# Side-chain swaps in a nanobody against a RelE/ParE family toxin

The nanobody covers a surface formed by two helices and a strand near the N terminus of its target, a RelE/ParE family toxin from a type II toxin-antitoxin system of Enterobacterales. Nothing here has been tested at the bench: structures and effects on binding alike are a model's predictions.

Target sequence: MNKPVEFAGTAVISLQDLEFFKAQFIVHAEAAKLIDSLLMRSVAAISQDPTRYRFNGILADKGIRIREWLDTENDYRCFYDDGDPASVNILLYASMKEDFEAALYRHSVIY

Starting nanobody: QVQLQESGGGLVQAGGSLRLSCAASGRSLSDRAVGWYRQAPGKEREFVATISDVGARLYADSVKGRFTISRDNAKNTVYLQMNSLKPEDTAVYYCAAPPHFRAGLYMPQEEYAYWGQGTQVTVSS

Structure prediction before any mutation:
């Protein structure tokens, strides 16, 4: 059975930010399709088995247990917390080409 | 081309529960997010919860842990289960949907094209 998936507000904001940024380089309708696909594929994969994807090692060294799902084809990553037995909490999406610690700090996912 | 109809509102004592329904007719909403909003007297309409086309959920902080959004695509209906109700939850509750496919991103309420008529929820102490 798929585990329920919830979004943090930061995850939604980050998807909007990624869409807006991409739309500076391609037609907005295509950016929206890309980001919608990112959401759909990440939710499907994470809900099927939230434990399949590794904890981010840099965050783990700081005592922060946040897992990441990678979209290597499109260069995105999805940070999520699977510590709650009731649901998975998706925290943030980011480009693999950006400093993910800065992105997590900027969206107040970490302090 | 889509009509949304809320039901399930009413008067309930604090600590009680209600289940709101949002039934859609005209066209299936299974390919898009559906959201719940509420408006208390003298206040701006505020976000409550959204469920994406793939079942992922987003909640306002004020309701997280107490409210559960769900959908039954076979019935073209979205539900809001409201538990542990507080007087602050008193409002008219609206369901809403965007005019076209979007995979569940939260959008400003100005981008929602379809709104129900609203259902009153009153929580007494």
């Amino acid at each position: 059975m798929n585990k329920p998936v919830e979004f943090a507000g930061t995850a939604v904001i980050s998807l909007q930010d990624l869409e807006f940024f991409k739309a500076q380089f391609i037609v907005h309708a295509e950016a929206a399709k890309l980001i919608d696909s990112l959401l759909m594929r990440s939710v499907a994969a994470i809900s099927q088995d939230p434990t399949r994807y590794r904890f981010n090692g840099i965050l783990a060294d700081k005592g922060i247990r946040i897992r990441e799902w990678l979209d290597t084809e499109n260069d995105y990553r999805c940070f999520y917390d699977d510590g709650d037995p009731a649901s998975v909490n998706i925290l943030l999406y980011a480009s693999m080409k950006e400093d993910f610690e800065a992105a997590l700090y900027r969206h107040s996912v970490i302090y | 081309q889509v009509q949304l109809q809320e039901s399930g509102g009413g008067l309930v004592q604090a600590g009680g529960s209600l289940r709101l329904s949002c039934a859609a007719s005209g066209r299936s909403l299974s390919d898009r997010a559906v959201g719940w909003y509420r408006q208390a007297p003298g206040k701006e309409r505020e976000f409550v919860a959204t469920i994406s086309d793939v079942g992922a959920r987003l909640y306002a902080d004020s309701v997280k842990g107490r409210f559960t959004i769900s959908r039954d695509n076979a019935k073209n209906t979205v539900y809001l289960q409201m538990n542990s109700l507080k007087p602050e939850d008193t409002a008219v509750y609206y369901c809403a949907a965007p005019p076209h496919f979007r995979a569940g991103l939260y959008m400003p309420q100005e981008e929602y094209a379809y709104w129900g008529q609203g259902t009153q929820v009153t929580v007494s102490s």

Numbering runs sequentially along each chain and follows no antibody scheme. In the starting complex, the binder's CDR2 loop pairs with the target strand at Val5 and Phe7 and reaches nonpolar Val12, Met40 and Val43. CDR3 lies across the target helices, near acidic Glu19 and Asp36. Each variant is made from, and compared with, the best design so far, called the incumbent.

## G55F/R102Y

Binder Gly55 grazes target Val5, while binder Arg102 forms salt bridges with target Glu19 and Asp36. With both swapped for aromatic residues, the variant is a far poorer predicted binder. It has no reliable pose. Losing the positive charge between two carboxylates is a plausible cause, but the swaps cannot be judged separately.

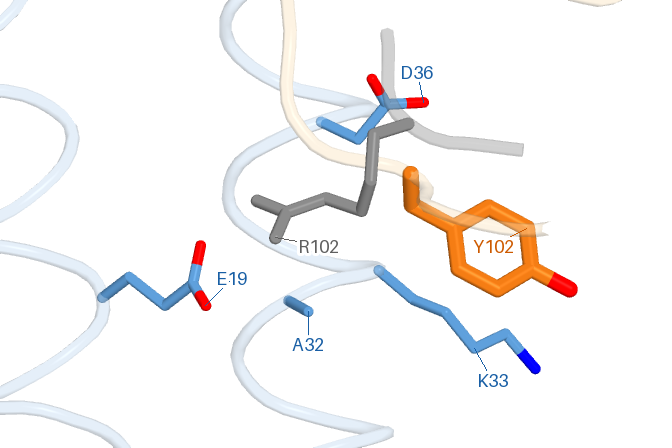
R102Y beside target Glu19, Ala32, Lys33 and Asp36, with the old side chain gray, the new one orange and target residues blue. The close-ups each come from a single predicted structure, whose polar contacts are dashed; the description keeps to bonds found in a majority of the models.

## D53P/A103Y

Binder Asp53 makes marginal contact with target Met40, and binder Ala103 rests against target Asp36 and Met40. The double swap underperforms in silico.

Tyr103 hydrogen-bonds to target Glu19, lies against Ile35, Asp36 and Leu39, and makes a backbone hydrogen bond to Asp36. Pro53 has no persistent contact. Elsewhere, binder Leu58 leaves target Phe7, and binder Tyr106 loses its backbone hydrogen bond to target Gln16, suggesting that the local gains come at the expense of the wider fit.

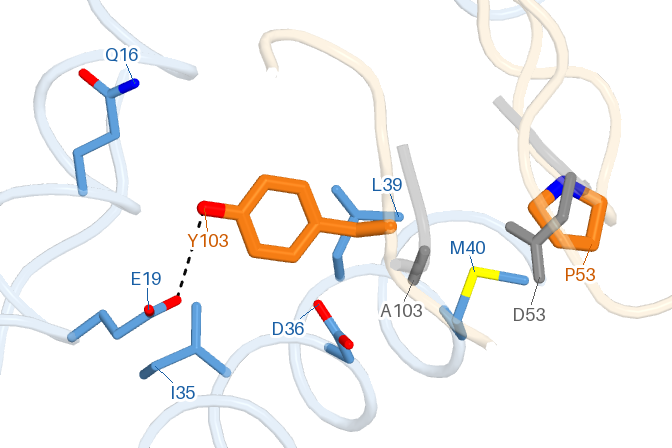
A103Y and D53P with target Gln16, Glu19, Ile35, Asp36, Leu39 and Met40.

## D53S/R102K

Serine replaces binder Asp53, at the fringe of target Met40, and lysine replaces the arginine bridging target Glu19 and Asp36. The pair is predicted to destabilize the complex severely, and no dependable binding mode emerges. Lysine retains the charge, so charge alone may be insufficient at 102, although the serine confounds that reading.

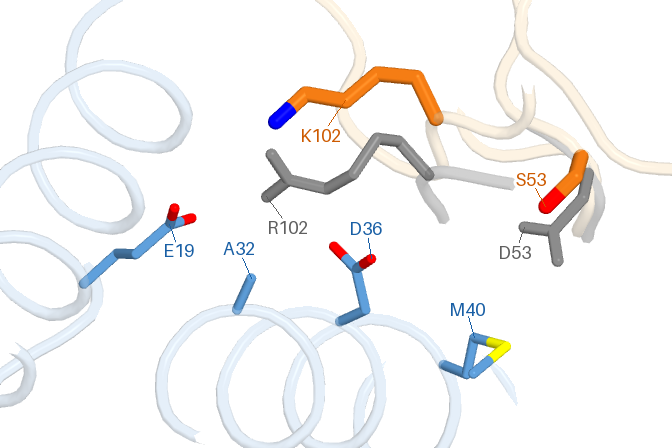
R102K and D53S near target Glu19, Ala32, Asp36 and Met40.

## A56V

The methyl group of binder Ala56 sits against target Phe7 and Val43. Enlarging it to valine is computed to be strongly unfavorable. The nanobody can no longer be placed with confidence, perhaps because a branched side chain crowds the neighboring backbone pairing.

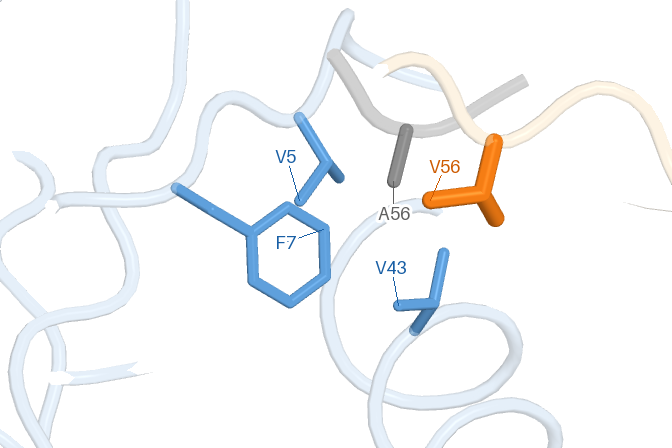
A56V among target Val5, Phe7 and Val43.

## D53P

Binder Asp53, which only brushes target Met40, now becomes proline on its own. Predicted binding is essentially unchanged, and the incumbent stays. Pro53 makes no lasting target contact. Its neutrality points to the tyrosine as the likely liability in D53P/A103Y.

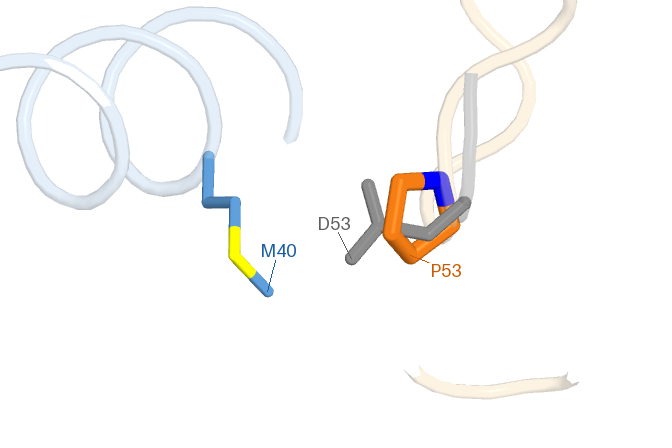
D53P beside target Met40.

## R57W

Binder Arg57 forms main-chain hydrogen bonds with the backbone of target Val5 and Phe7. The tryptophan variant underperforms by a wide margin in silico and yields no trustworthy pose. Tryptophan offers the same backbone groups, so the difficulty may lie in fitting its rigid ring beside the strand.

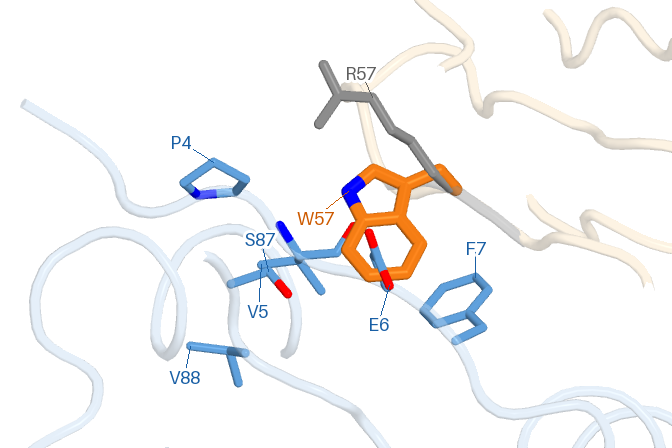
R57W, laid onto the earlier design's pose, with target Pro4, Val5, Glu6, Phe7, Ser87 and Val88.

## G104L

Binder Gly104 makes only glancing contact with target Leu39. Leucine here is predicted to stabilize the complex, and the variant becomes the incumbent.

Leu104 meets target Leu15 and makes a backbone hydrogen bond to target Asp36. Binder Phe101 also gains contact with target Met40, and binder Arg102 with target Ala32. The leucine probably fills nonpolar space between the helices, and replacing glycine may also steady the loop.

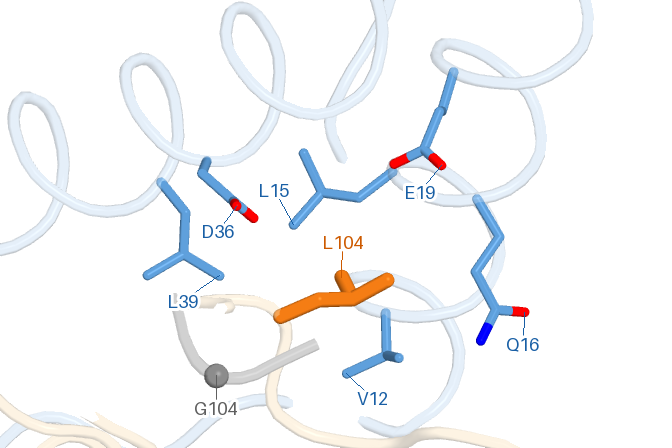
G104L amid target Val12, Leu15, Gln16, Glu19, Asp36 and Leu39.

## R102K

In the incumbent, Arg102 pairs with target Glu19 and Asp36 and lies along Ala32 and Asp36. Lysine alone makes a much poorer predicted binder, with no well-defined pose. The site therefore appears to need more than a positive charge, probably the reach and multiple hydrogen-bond donors that let arginine engage both acids.

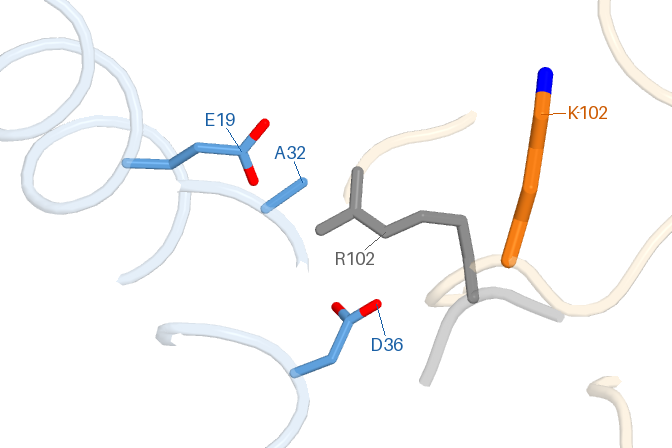
R102K with target Glu19, Ala32 and Asp36.

## A56L

Binder Ala56 now nestles against target Val5, Phe7 and Val43. The swap to leucine is computed to be highly unfavorable, leaving the binding geometry uncertain. Together with A56V, this suggests that the space is too tight for larger side chains, however well they match its nonpolar character.

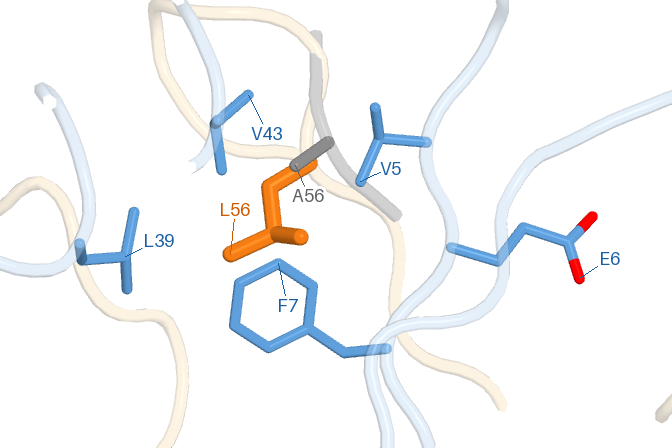
A56L, superimposed on the earlier design's pose, with target Val5, Glu6, Phe7, Leu39 and Val43.

## V54I

Binder Val54 leans on target Val43 in the incumbent. Isoleucine performs about equally in silico and is not adopted. It touches target Met40 as well as Val43, so the extra carbon seems to fit without adding much.

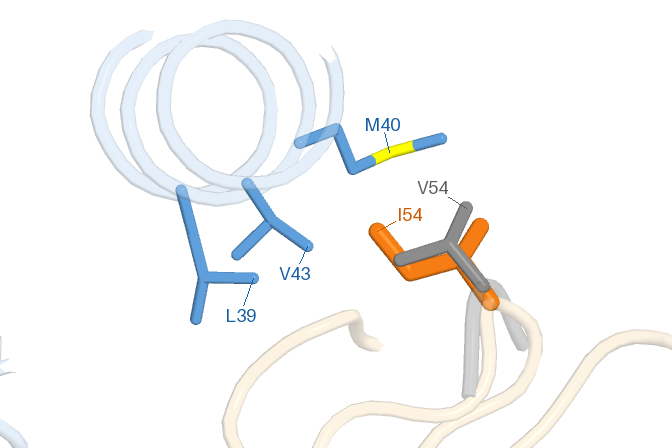
V54I next to target Leu39, Met40 and Val43.

## R57L

Leucine replaces binder Arg57, the backbone partner of target Val5 and Phe7. The swap is computed to be roughly neutral, so the incumbent keeps arginine. Leu57 preserves the pairing and adds contact with target Glu6. This position seems to act mainly through its backbone, provided the side chain fits, as tryptophan apparently does not.

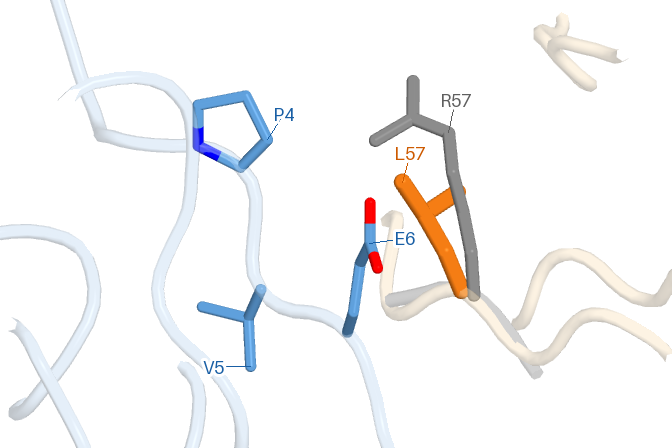
R57L alongside target Pro4, Val5 and Glu6.

## P108R

Binder Pro108, in CDR3, has no regular contact with the target. The arginine variant outperforms the incumbent in silico and replaces it, carrying G104L along. Arg108 has no consistent target partner either, so contacts do not explain the gain. Altered loop conformation or longer-range electrostatics are possibilities.

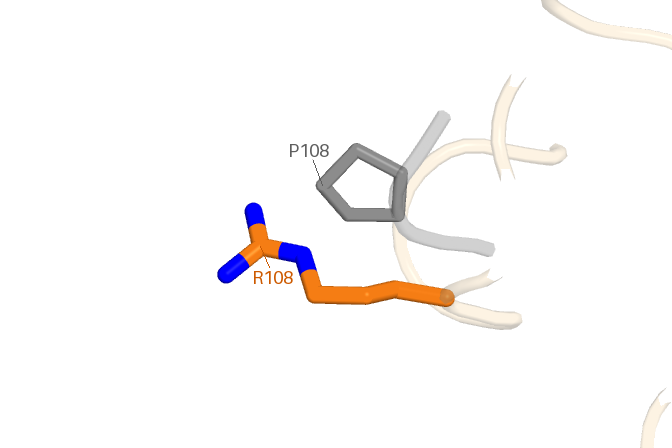
P108R, with no target residue close enough to be drawn.

## V54I/F101P

Binder Val54 here contacts target Met40 and Val43, while binder Phe101 only skims target Asp36. Swapping both gives a better predicted binder, and both swaps are carried forward.

Ile54 keeps the same partners, and Pro101 has no sustained target contact. Binder Leu58 gains target Ala8, whereas binder Ala56 loses target Val43 and binder Leu104 loses its backbone hydrogen bond to target Asp36. The earlier neutrality of V54I hints that proline helps by shaping CDR3, but F101P is not tested alone, and the gain belongs to the pair.

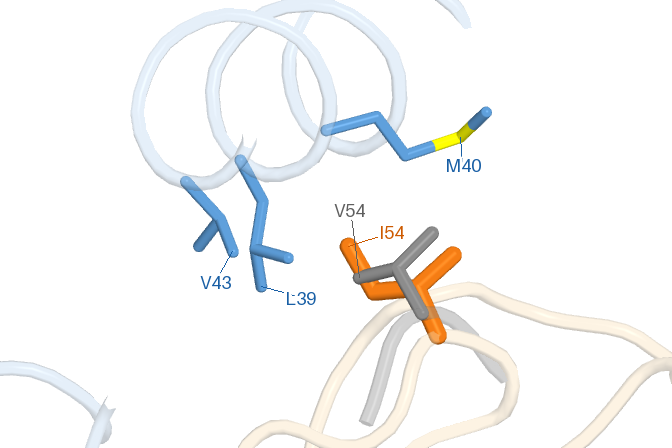
V54I from the double swap, with target Leu39, Met40 and Val43.

## Y106G

Binder Tyr106 has only slight contact with target Gln16 in this incumbent. Removing its side chain is predicted to destabilize the complex.

Gly106 scarcely reaches target Val12 and Gln16. Binder Ala56 gains target Val5 and Val43, and binder Leu104 gains target Gln16, but binder Leu58, Leu105 and Met107 lose target Ala8, Val12 and Gly9, respectively. The tyrosine may support its neighbors, or glycine may leave the loop too flexible.

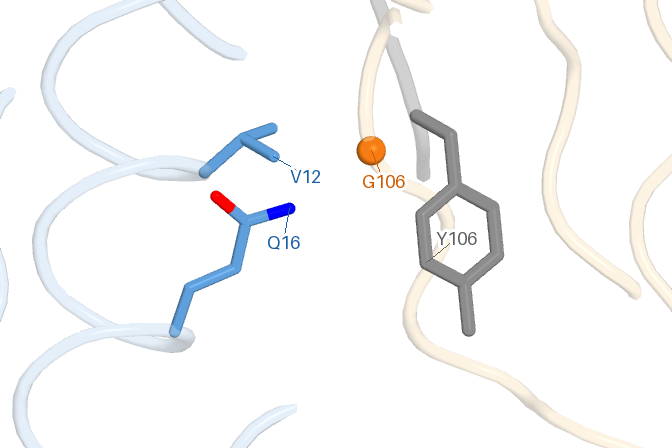
Y106G near target Val12 and Gln16.

## P99A/M107R

Binder Pro99 has no stable target contact, whereas binder Met107 covers target Gly9, Val12 and Ile13. This combination is computed to be unfavorable. Neither new residue holds onto the target, and binder Leu58 loses target Val12. Arginine is probably a poor match for this nonpolar helical patch, though loss of the proline may contribute.

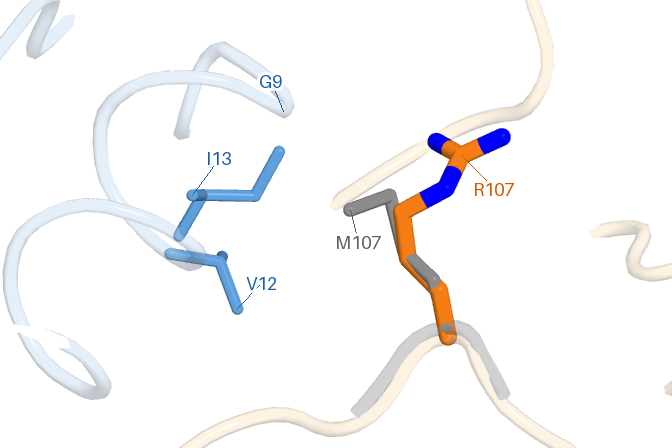
M107R beside target Gly9, Val12 and Ile13.

## A103L

Binder Ala103 makes a backbone hydrogen bond to target Asp36 and fits against Asp36 and Met40. With leucine there, the variant underperforms in silico. Leu103 retains those interactions, and both it and binder Ile54 gain target Leu39. The contacts do not account for the decline, although the added bulk may introduce strain.

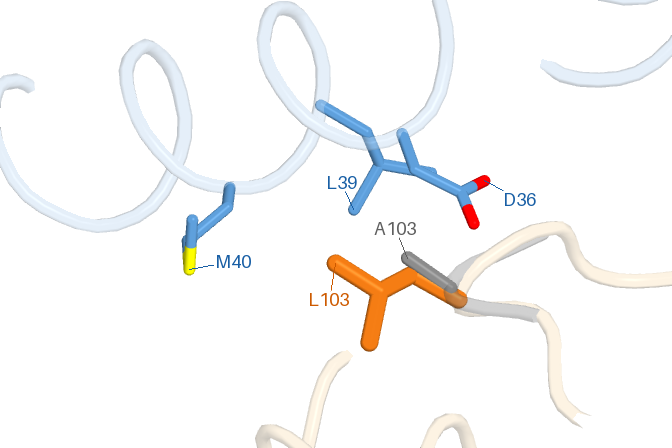
A103L with target Asp36, Leu39 and Met40.

## L58V/M107E

Binder Leu58 touches target Phe7, Ala8 and Val12, and binder Met107 lies over target Gly9, Val12 and Ile13. Together, the swaps produce a far poorer predicted binder.

Val58 keeps target Phe7 and Val12 but misses Ala8, and Glu107 only grazes target Gly9 and Val12. Binder Leu104 regains its backbone hydrogen bond to target Asp36. Reduced nonpolar coverage likely outweighs that bond, though neither swap is isolated.

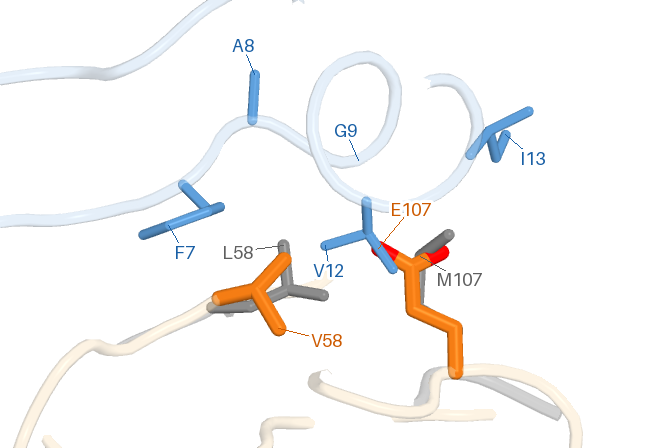
L58V and M107E with target Phe7, Ala8, Gly9, Val12 and Ile13.

## A103F

Phenylalanine replaces binder Ala103, which abuts target Asp36 and Met40 and has a backbone hydrogen bond to the former. The swap is predicted to destabilize the complex greatly.

Phe103 still touches both residues but lacks the hydrogen bond. Binder Ile54 loses target Met40, and binder Met107 loses target Gly9 and Ile13. As with tyrosine and leucine, the side chain seems too large for the loop to seat well.

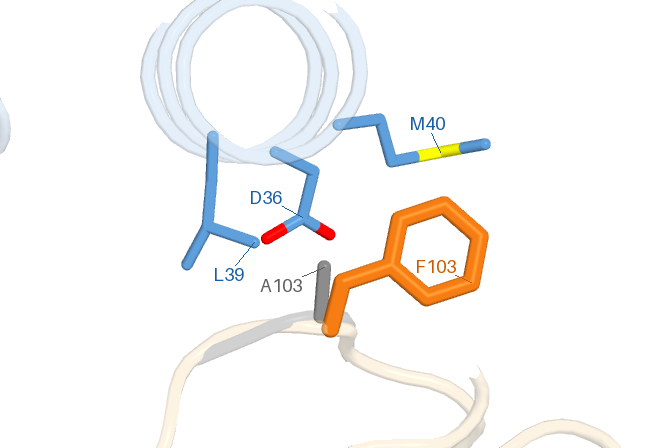
A103F against target Asp36, Leu39 and Met40.

## The V54I/F101P/G104L/P108R design

The best design overall carries V54I/F101P/G104L/P108R. It is a far better predicted binder than the starting nanobody, and its interface is modelled with confidence.

Final sequence: QVQLQESGGGLVQAGGSLRLSCAASGRSLSDRAVGWYRQAPGKEREFVATISDIGARLYADSVKGRFTISRDNAKNTVYLQMNSLKPEDTAVYYCAAPPHPRALLYMRQEEYAYWGQGTQVTVSS

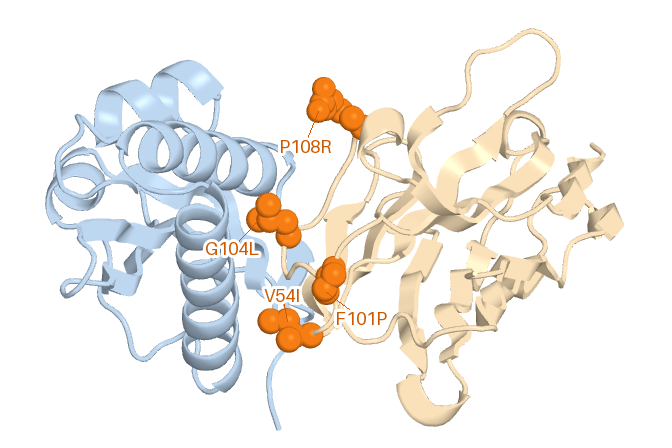
The whole final complex, with the target pale blue, the binder pale orange and side chains that differ from the start as orange spheres.

## What this target wants from a binder

In CDR2, the predictions favor backbone pairing between binder position 57 and target Val5 and Phe7. Arginine or leucine serves there, next to a small alanine at 56. Valine or isoleucine at binder position 54 covers target Met40 and Val43, while binder Leu58 covers target Phe7, Ala8 and Val12, and binder Tyr59 meets target Glu6.

In CDR3, they favor arginine at 102 to bridge target Glu19 and Asp36, alanine at 103 close against the helix, and leucine at 104 to reach target Leu15. Binder Leu105 and Met107 supply nonpolar cover around target Val12. Binder Tyr106, Arg108 and, in combination with Ile54, Pro101 are also favored despite making little or no direct contact.

The predictions argue against larger side chains at binder positions 56 and 103, tryptophan at 57, glycine at 106, and even conservative replacement of Arg102. Charged residues at 107 also appear unfavorable, although that evidence comes only from double swaps.